Substitutions in a minibinder against a cupin protein

The target is a cupin type-2 domain-containing protein from Myxococcota.

Target sequence: MVAPMRRIALTAFPLLALACGGAAPAGWTTPRSVELVGESDRPLAARTIVDEPGVRVLSIRIAPGGRLPEHVIPHPVCITAVAGEGTVLVDGEPHRLDGEHVVLVPTGQPHVVEPAPDQALLLVVHQLRGARGPDAP

Starting binder sequence: QKQVDLSSPDFQLPPDVQEYYVLKHMGGDVADAEKKFNALLDEPAFTPERKEIMAEFFAEILGDKEIAKAILAR

The predicted pose of the binder on its target:
């Protein structure tokens, strides 16, 4: 019988590493259904579904007459309408968003999301970070 | 008058705020952009209500809670 003489500590090591990592414990490692943002008295509501080094996934609800205001993301973005329809303005150019069309926004291009008149727009947004970390070239 | 609403057509992220955010996340040198960002936050036109709306946008949409806190701390 050989006694392990290694650092005693961490036969339970995985639990402490998860606590220190900053990643949500229920992120991409646990299969689950995730409820999207529902009805809200706010003109714009959002929830982060996943925030991993390679991808951030959002649920966003834009109320009728609302908009997701102009911004840039330093990664490619895929914008999907789960319910409702509207337009994504990329550098001011309109792109259709509905149940049959997603909008792909290249890295760093300013964009706005607007629901069609009198409709709410329920989005799922993927920010596609890839393998690039803070130290990427 | 009307409150500034995140989803309002009148709401716009200032270019200097967006530049700071992009440089921070691309690993660039943020020193000059951070100075412009802080100077903007100190302007009288950047009211507490506007700061709260901007900070919420950073935390919820852009996913940068550090910038959100920095906005509210000034």
């Amino acid at each position: 019988m050989v006694a392990p003489m290694r650092r005693i500590a961490l036969t339970a090591f995985p639990l402490l590493a998860l606590a220190c990592g900053g990643a949500a414990p229920a992120g991409w490692t646990t299969p689950r259904s995730v409820e999207l943002v529902g009805e809200s008295d706010r003109p714009l509501a959002a929830r982060t579904i996943v925030d991993e080094p390679g991808v951030r996934v959002l649920s966003i609800r834009i109320a009728p007459g609302g908009r997701l205001p102009e911004h840039v993301i330093p990664h490619p973005v895929c914008i999907t309408a789960v319910a409702g329809e509207g337009t994504v303005l990329v550098d001011g150019e309109p792109h259709r968003l509905d149940g049959e069309h997603v909008v792909l926004v290249p890295t760093g291009q300013p964009h706005v999301v607007e629901p069609a008149p009198d409709q709410a727009l329920l989005l799922v947004v993927h920010q596609l970070r890839g393998a690039r970390g803070p130290d990427a070239p | 008058q009307k409150q500034v609403d995140l989803s309002s057509p009148d709401f716009q992220l200032p270019p200097d705020v967006q530049e700071y955010y992009v440089l921070k996340h691309m690993g660039g040198d943020v020193a000059d952009a951070e100075k412009k960002f802080n100077a903007l936050l100190d302007e009288p036109a950047f009211t507490p209500e506007r700061k709260e709306i901007m900070a919420e946008f950073f935390a919820e949409i852009l996913g940068d809670k550090e910038i959100a806190k920095a906005i509210l701390a000034r």

All structures and binding outcomes here are computed predictions, not measurements.

1. Q: Does Q18S strengthen the binder's hold on the target?
A: Yes, predicted binding is far stronger. In the binder's first helix, Gln18 rests against target His71 and Val72 and hydrogen-bonds to the latter's backbone; serine keeps only the Val72 packing. The binder shifts, giving up contacts from its Phe11, Met26 and Glu56, while its Gln3 reaches target Val37 and hydrogen-bonds to the backbone of Gly38 and Glu39. The shorter side chain probably permits this better seating. The mutant becomes the running best.

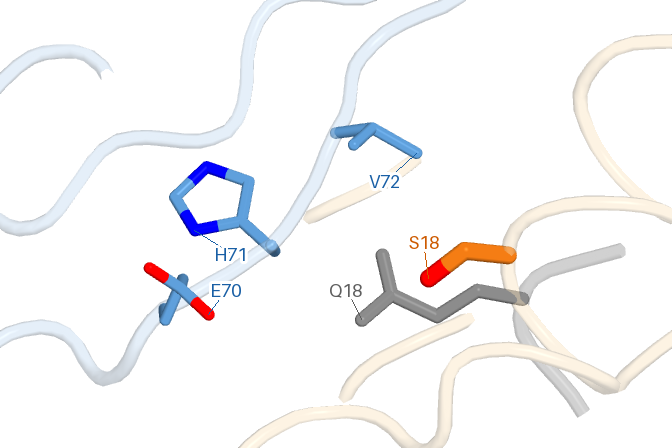
Q18S beside target Glu70, His71 and Val72, with the old side chain gray, the new one orange and target residues blue. Here and below, any dashes link polar atoms that lie close in one sampled model; a bond that most other predictions lack is treated as absent in the text.

2. Q: How do V4Y, D16A and Y21L affect affinity?
A: Predicted affinity falls sharply, and the mutant cannot be placed reliably on the target. In the running best, Val4 pairs its backbone with target Ala46, Tyr21 lies against target Val72 and Pro74, and Asp16 has no lasting contact. Disturbed strand pairing or the missing aromatic ring at position 21 could be responsible. The substitutions are dropped.

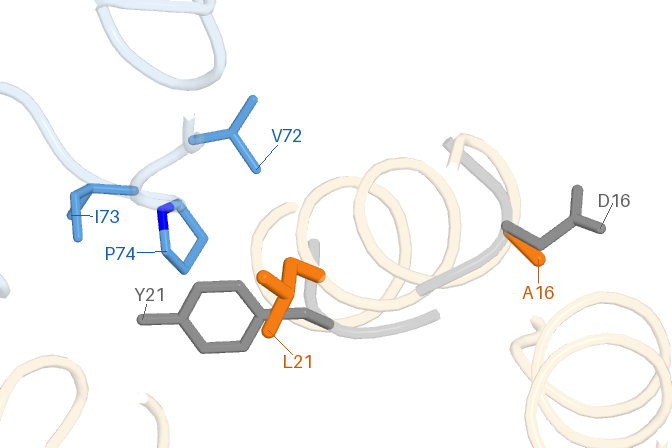
Y21L and D16A overlaid on the earlier pose, with target Val72, Ile73 and Pro74.

3. Q: Could you say whether the binder attaches better after V4Y and L6F?
A: It is predicted to attach far less well. Binder Val4 and Leu6 form backbone hydrogen bonds with target Ala46 and Leu44, respectively. These vanish as the binder moves: Tyr4 only grazes target Arg42 and Pro43, and Phe6 sits against target Leu44 and Pro69. Binder Gln3 also lets go. The new packing apparently cannot replace the strand pairing, and neither substitution is kept.

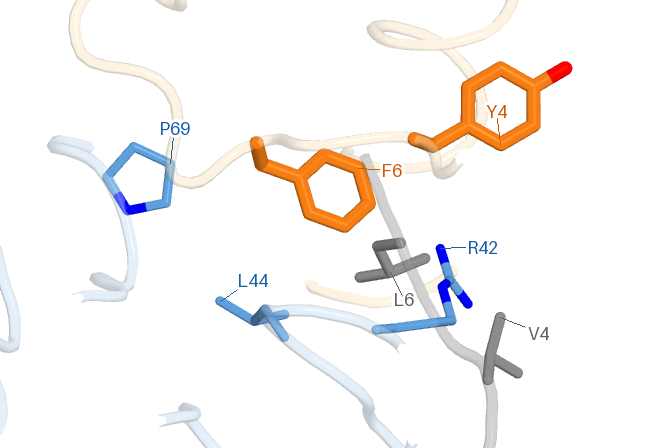
L6F and V4Y near target Arg42, Leu44 and Pro69, with the old binder overlaid on the new pose.

4. Q: Does V4Y alone strengthen binding?
A: No, modelled binding gets far weaker. Tyr4 loses valine's backbone pairing with target Ala46 and finds no steady partner, and the shifted binder releases its Gln3 contacts. Valine's branched side chain favors an extended strand, and the bulkier tyrosine may not fit this arrangement. This substitution is enough to do harm by itself, so Val4 stays.

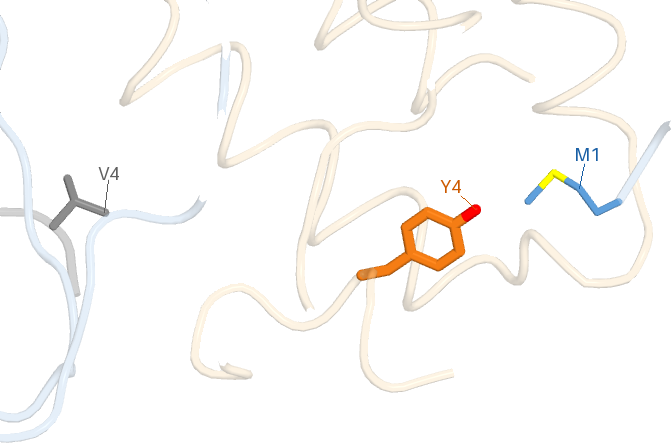
V4Y with target Met1, the old binder overlaid on the new pose.

5. Q: What effect do K2H, Q3A and E60Q have on affinity?
A: Computed affinity decreases greatly. Binder Lys2 only brushes target Ala46 and Arg47, and position 60 keeps its backbone hydrogen bond to target Arg56. That makes Q3A the likeliest cause, since alanine lacks the amide that reaches the target's Gly38 and Glu39. Neither His2 nor Ala3 holds a contact, and the binder shifts, breaking hydrogen bonds at its Val4 and Asp5. The running best stands.

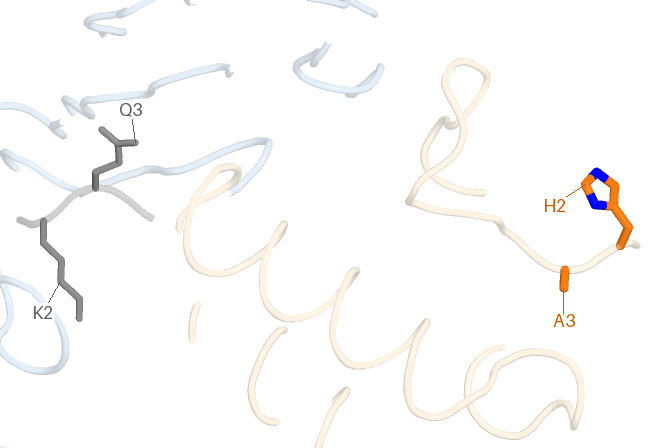
Q3A and K2H, with the old binder overlaid on the new pose and no target residue close enough to draw.

6. Q: After E56Q, does the binder attach better than before?
A: No, it is expected to attach much less well. Glu56, in the binder's third helix, has no steady target contact, and Gln56 merely skims target Arg42. Yet the binder moves, with its Ser7 and Ser8 engaging target Arg67 and its Gln3 coming free. Removing a negative charge near an arginine may matter, but the direct contacts do not explain the loss. Glu56 stays.

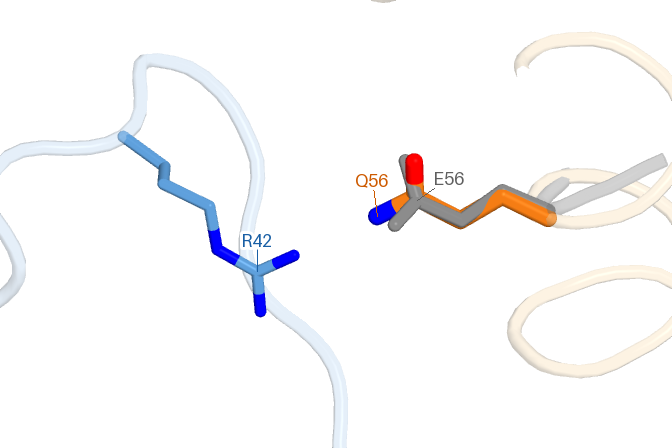
E56Q beside target Arg42.

7. Q: Do V4Y and A59V together strengthen binding?
A: No, predicted binding gets weaker. Binder Val59 gains a backbone hydrogen bond to target Arg56, which alanine only brushes. However, Tyr4 again loses the pairing with target Ala46, and binder Gln3 again detaches. The added bond seems too little to compensate, and the mutant is set aside.

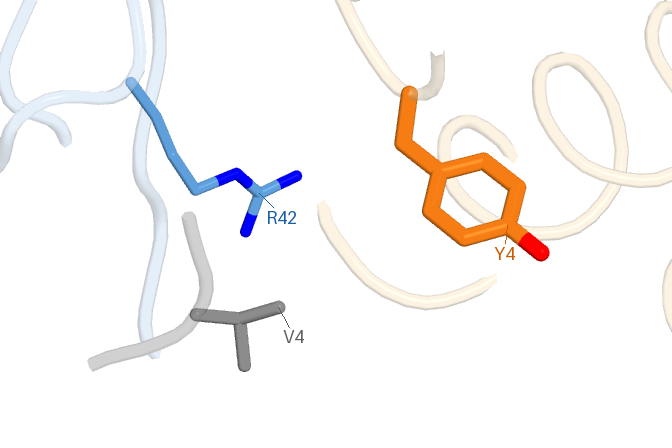
V4Y near target Arg42, with the old binder overlaid on the new pose.

8. Q: How does affinity respond to S8V and M26E?
A: There is no discernible effect on predicted affinity. Binder Val8 keeps serine's contacts with target Pro43 and Leu44 and adds Pro69, plausible company for a nonpolar side chain. Glu26 loses methionine's faint contact with target Thr107, and binder Leu13 loses its backbone bond to target Glu70. Gains and losses may cancel, and the running best is unchanged.

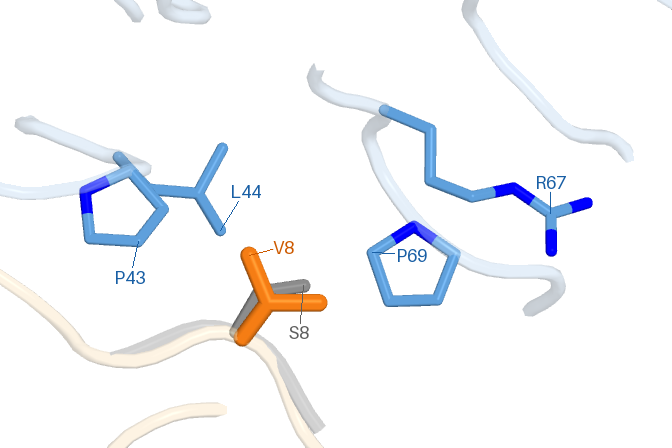
S8V among target Pro43, Leu44, Arg67 and Pro69.

9. Q: Could you say whether L6F, F11E and V22L make the binder attach better?
A: Yes, it is predicted to attach better. Binder Phe6 preserves leucine's backbone pairing and packing with target Leu44, and spreads onto Ala45 and Ala46. Leu22 keeps valine's contact with target Val72 and also reaches Pro74, while position 11 still only grazes target Pro69. Binder Met26 and Phe57 gain packing too. Larger nonpolar side chains probably cover these patches more fully, though no single substitution can be credited. All three enter the running best.

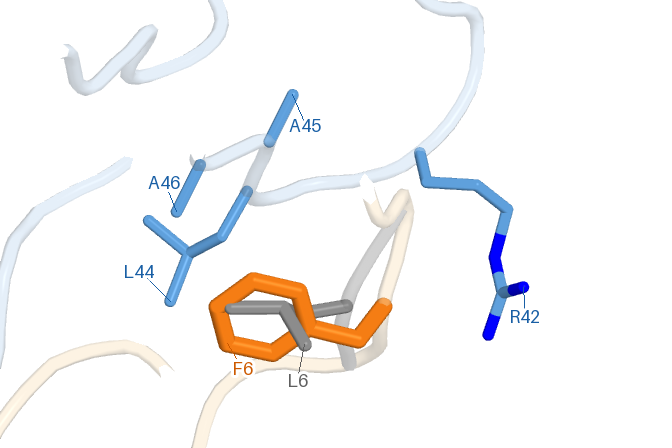
L6F beside target Arg42, Leu44, Ala45 and Ala46.

10. Q: Do D5Y and S7R strengthen binding?
A: No, computed binding is far weaker. Binder Asp5 hydrogen-bonds to target Ser40 and leans on Arg42, to which binder Ser7 also hydrogen-bonds. Tyr5 makes only glancing contacts, Arg7 makes none that last, and the displaced binder loses its hold through Gln1 and Gln3. Extra bulk and a more positive charge probably suit the target's arginine poorly. Both are discarded.

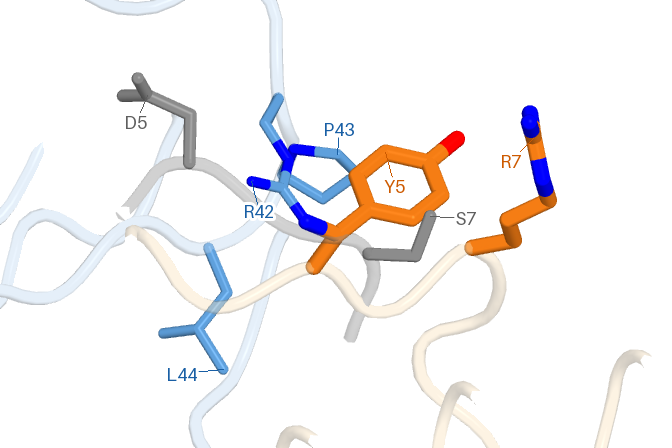
D5Y and S7R near target Arg42, Pro43 and Leu44, with the old binder overlaid on the new pose.

11. Q: What do Q1I, F6G and I61V do to affinity?
A: Expected affinity drops steeply, and no dependable bound arrangement emerges. In the running best, Gln1 makes a backbone hydrogen bond to target Arg47, Phe6 covers target Leu44 to Ala46, and Ile61 nestles against target Ile60 and Leu68. Glycine removes the ring and loosens the backbone, while valine has less reach than isoleucine, so both nonpolar patches may suffer. None is carried forward.

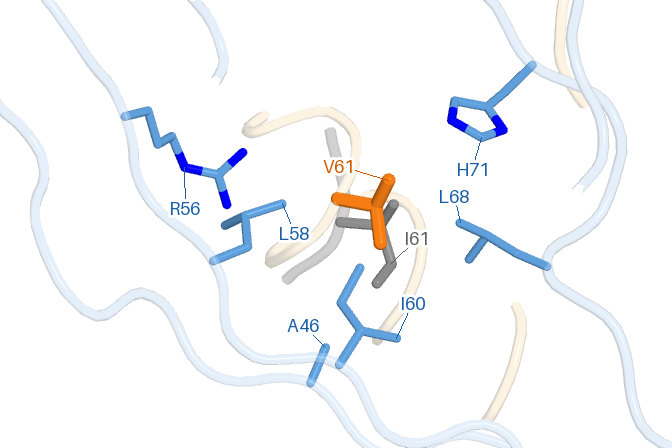
I61V with target Ala46, Arg56, Leu58, Ile60, Leu68 and His71.

12. Q: With Q12N and Y21W, does the binder attach better?
A: No, the modelled attachment is much poorer. Binder Asn12 keeps glutamine's packing against target Glu70 and adds a hydrogen bond to its backbone. Trp21 keeps tyrosine's contacts with target Val72 and Pro74 and adds Ile73. But the binder shifts, and its Gln1 and Gln3 lose contacts, suggesting that local gains come at the expense of overall fit. The running best stands.

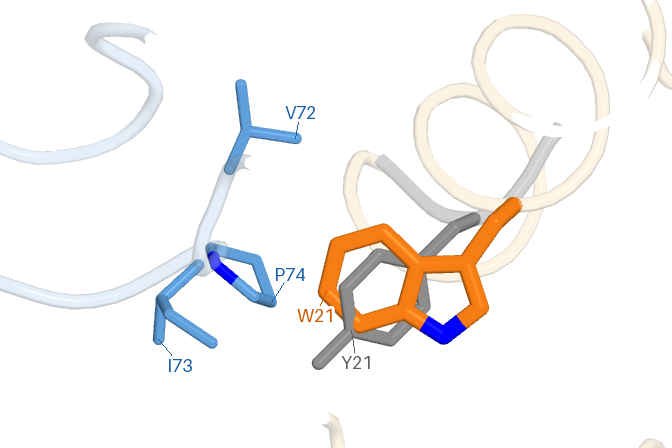
Y21W against target Val72, Ile73 and Pro74.

13. Q: Is binding strengthened by Q3N and M26A?
A: No, predicted binding weakens. Binder Gln3 lies on target Val37 and Ala45 and bonds to the backbone of Gly38 and Glu39, whereas Asn3 only skims target Ala46. The same amide on a shorter stem apparently cannot reach. Ala26 trades methionine's packing against target Pro74 and Thr107 for a faint touch on Pro137, and binder Gln1 and Phe6 also lose contacts. Either substitution could contribute, and neither is kept.

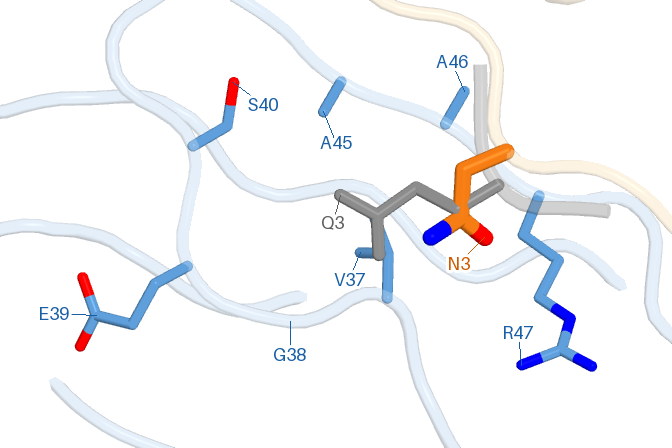
Q3N with target Val37 to Ser40 and Ala45 to Arg47.

14. Q: How do E11F and L62P affect affinity?
A: Computed affinity decreases greatly, leaving no trustworthy placement. E11F restores the starting residue at a binder position that hardly meets target Pro69. L62P is the stronger suspect: it removes a leucine resting on target His71, and proline, lacking a backbone NH, may distort the binder's third helix. The mutant is dropped.

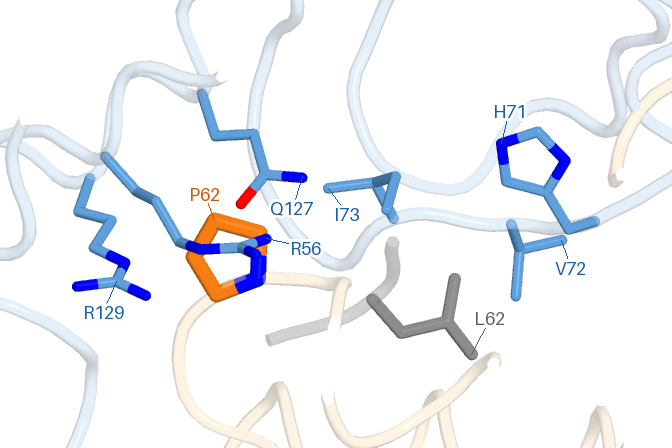
L62P overlaid on the earlier pose, with target Arg56, His71, Val72, Ile73, Gln127 and Arg129.

15. Q: Could you say whether the binder attaches better after L13I and A59V?
A: Yes, it is expected to attach better. Binder Ile13 retains leucine's backbone pairing with target Glu70 and its packing against His71, while Val59, like alanine, only brushes target Arg56. Elsewhere, binder Leu22 now reaches target Gly108. A subtle improvement in fit is possible, but the contacts do not clearly explain the gain. Both substitutions join the running best.

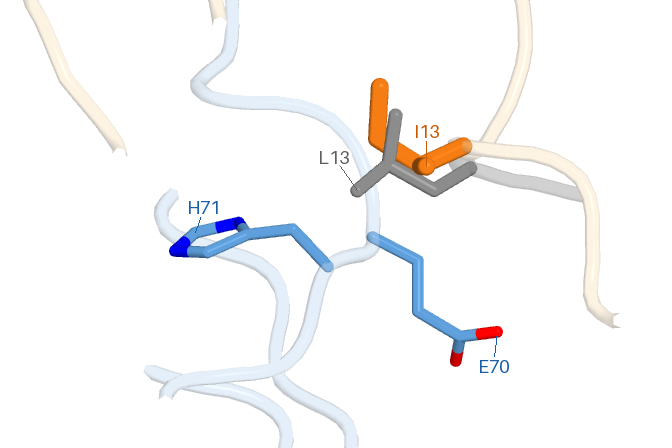
L13I beside target Glu70 and His71, with the old binder overlaid on the new pose.

16. Q: Do Q1K, L22N and F57W strengthen binding?
A: No, predicted binding is far weaker, with no reliable bound structure. In the running best, Gln1 bonds through its backbone to target Arg47, Leu22 covers target Val72, Pro74 and Gly108, and Phe57 fits among target Leu44, Leu68, Pro69 and His71. Asparagine may be too polar for its patch and tryptophan too large for its space, though the effects cannot be separated. None is kept.

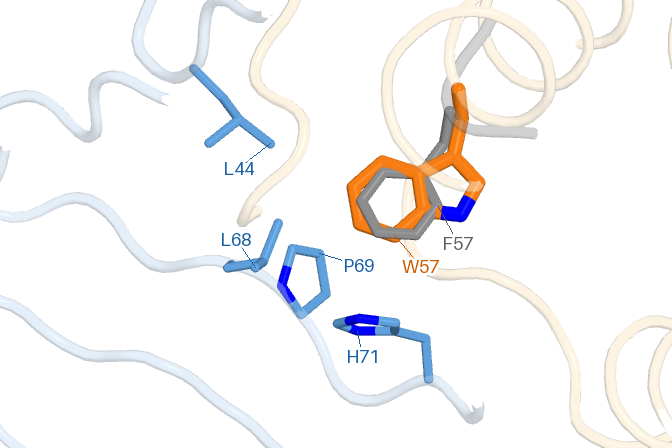
F57W among target Leu44, Leu68, Pro69 and His71.

The best design overall is mutant 15, which carries L6F, F11E, L13I, Q18S, V22L and A59V. It is predicted to bind far better than the starting binder, with a confidently modelled interface.

Final sequence: QKQVDFSSPDEQIPPDVSEYYLLKHMGGDVADAEKKFNALLDEPAFTPERKEIMAEFFVEILGDKEIAKAILAR

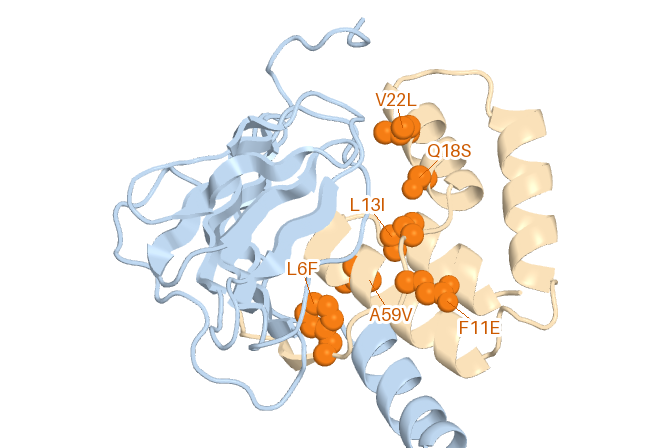
The final complex, with the target pale blue, the binder pale orange and side chains that differ from the start as orange spheres.

The predictions favor a binder whose N-terminal strand pairs with the target's Leu44 to Ala46. That means valine at binder position 4 and a large nonpolar residue such as phenylalanine at 6. Beside them, position 3 needs glutamine's long amide to reach the backbone of target Gly38 and Glu39, a grip that poorer mutants repeatedly lose. Small polar residues, the binder's Asp5 and Ser7, suit target Ser40 and Arg42.

Along the target's Leu68 to Pro74 loop, the predictions favor a small serine at binder position 18, with nonpolar or aromatic packing from Ile13, Tyr21, Leu22, Met26, Phe57, Ile61 and Leu62. They argue directly against tyrosine at binder position 4 and glutamine in place of Glu56. On evidence from combined substitutions only, they also disfavor a shorter side chain at 3, bulk at 5 and 7, glycine at 6, tryptophan at 21 or 57, asparagine at 22 and proline at 62. Added local contacts appear worthwhile only when the binder's N-terminal segment stays seated.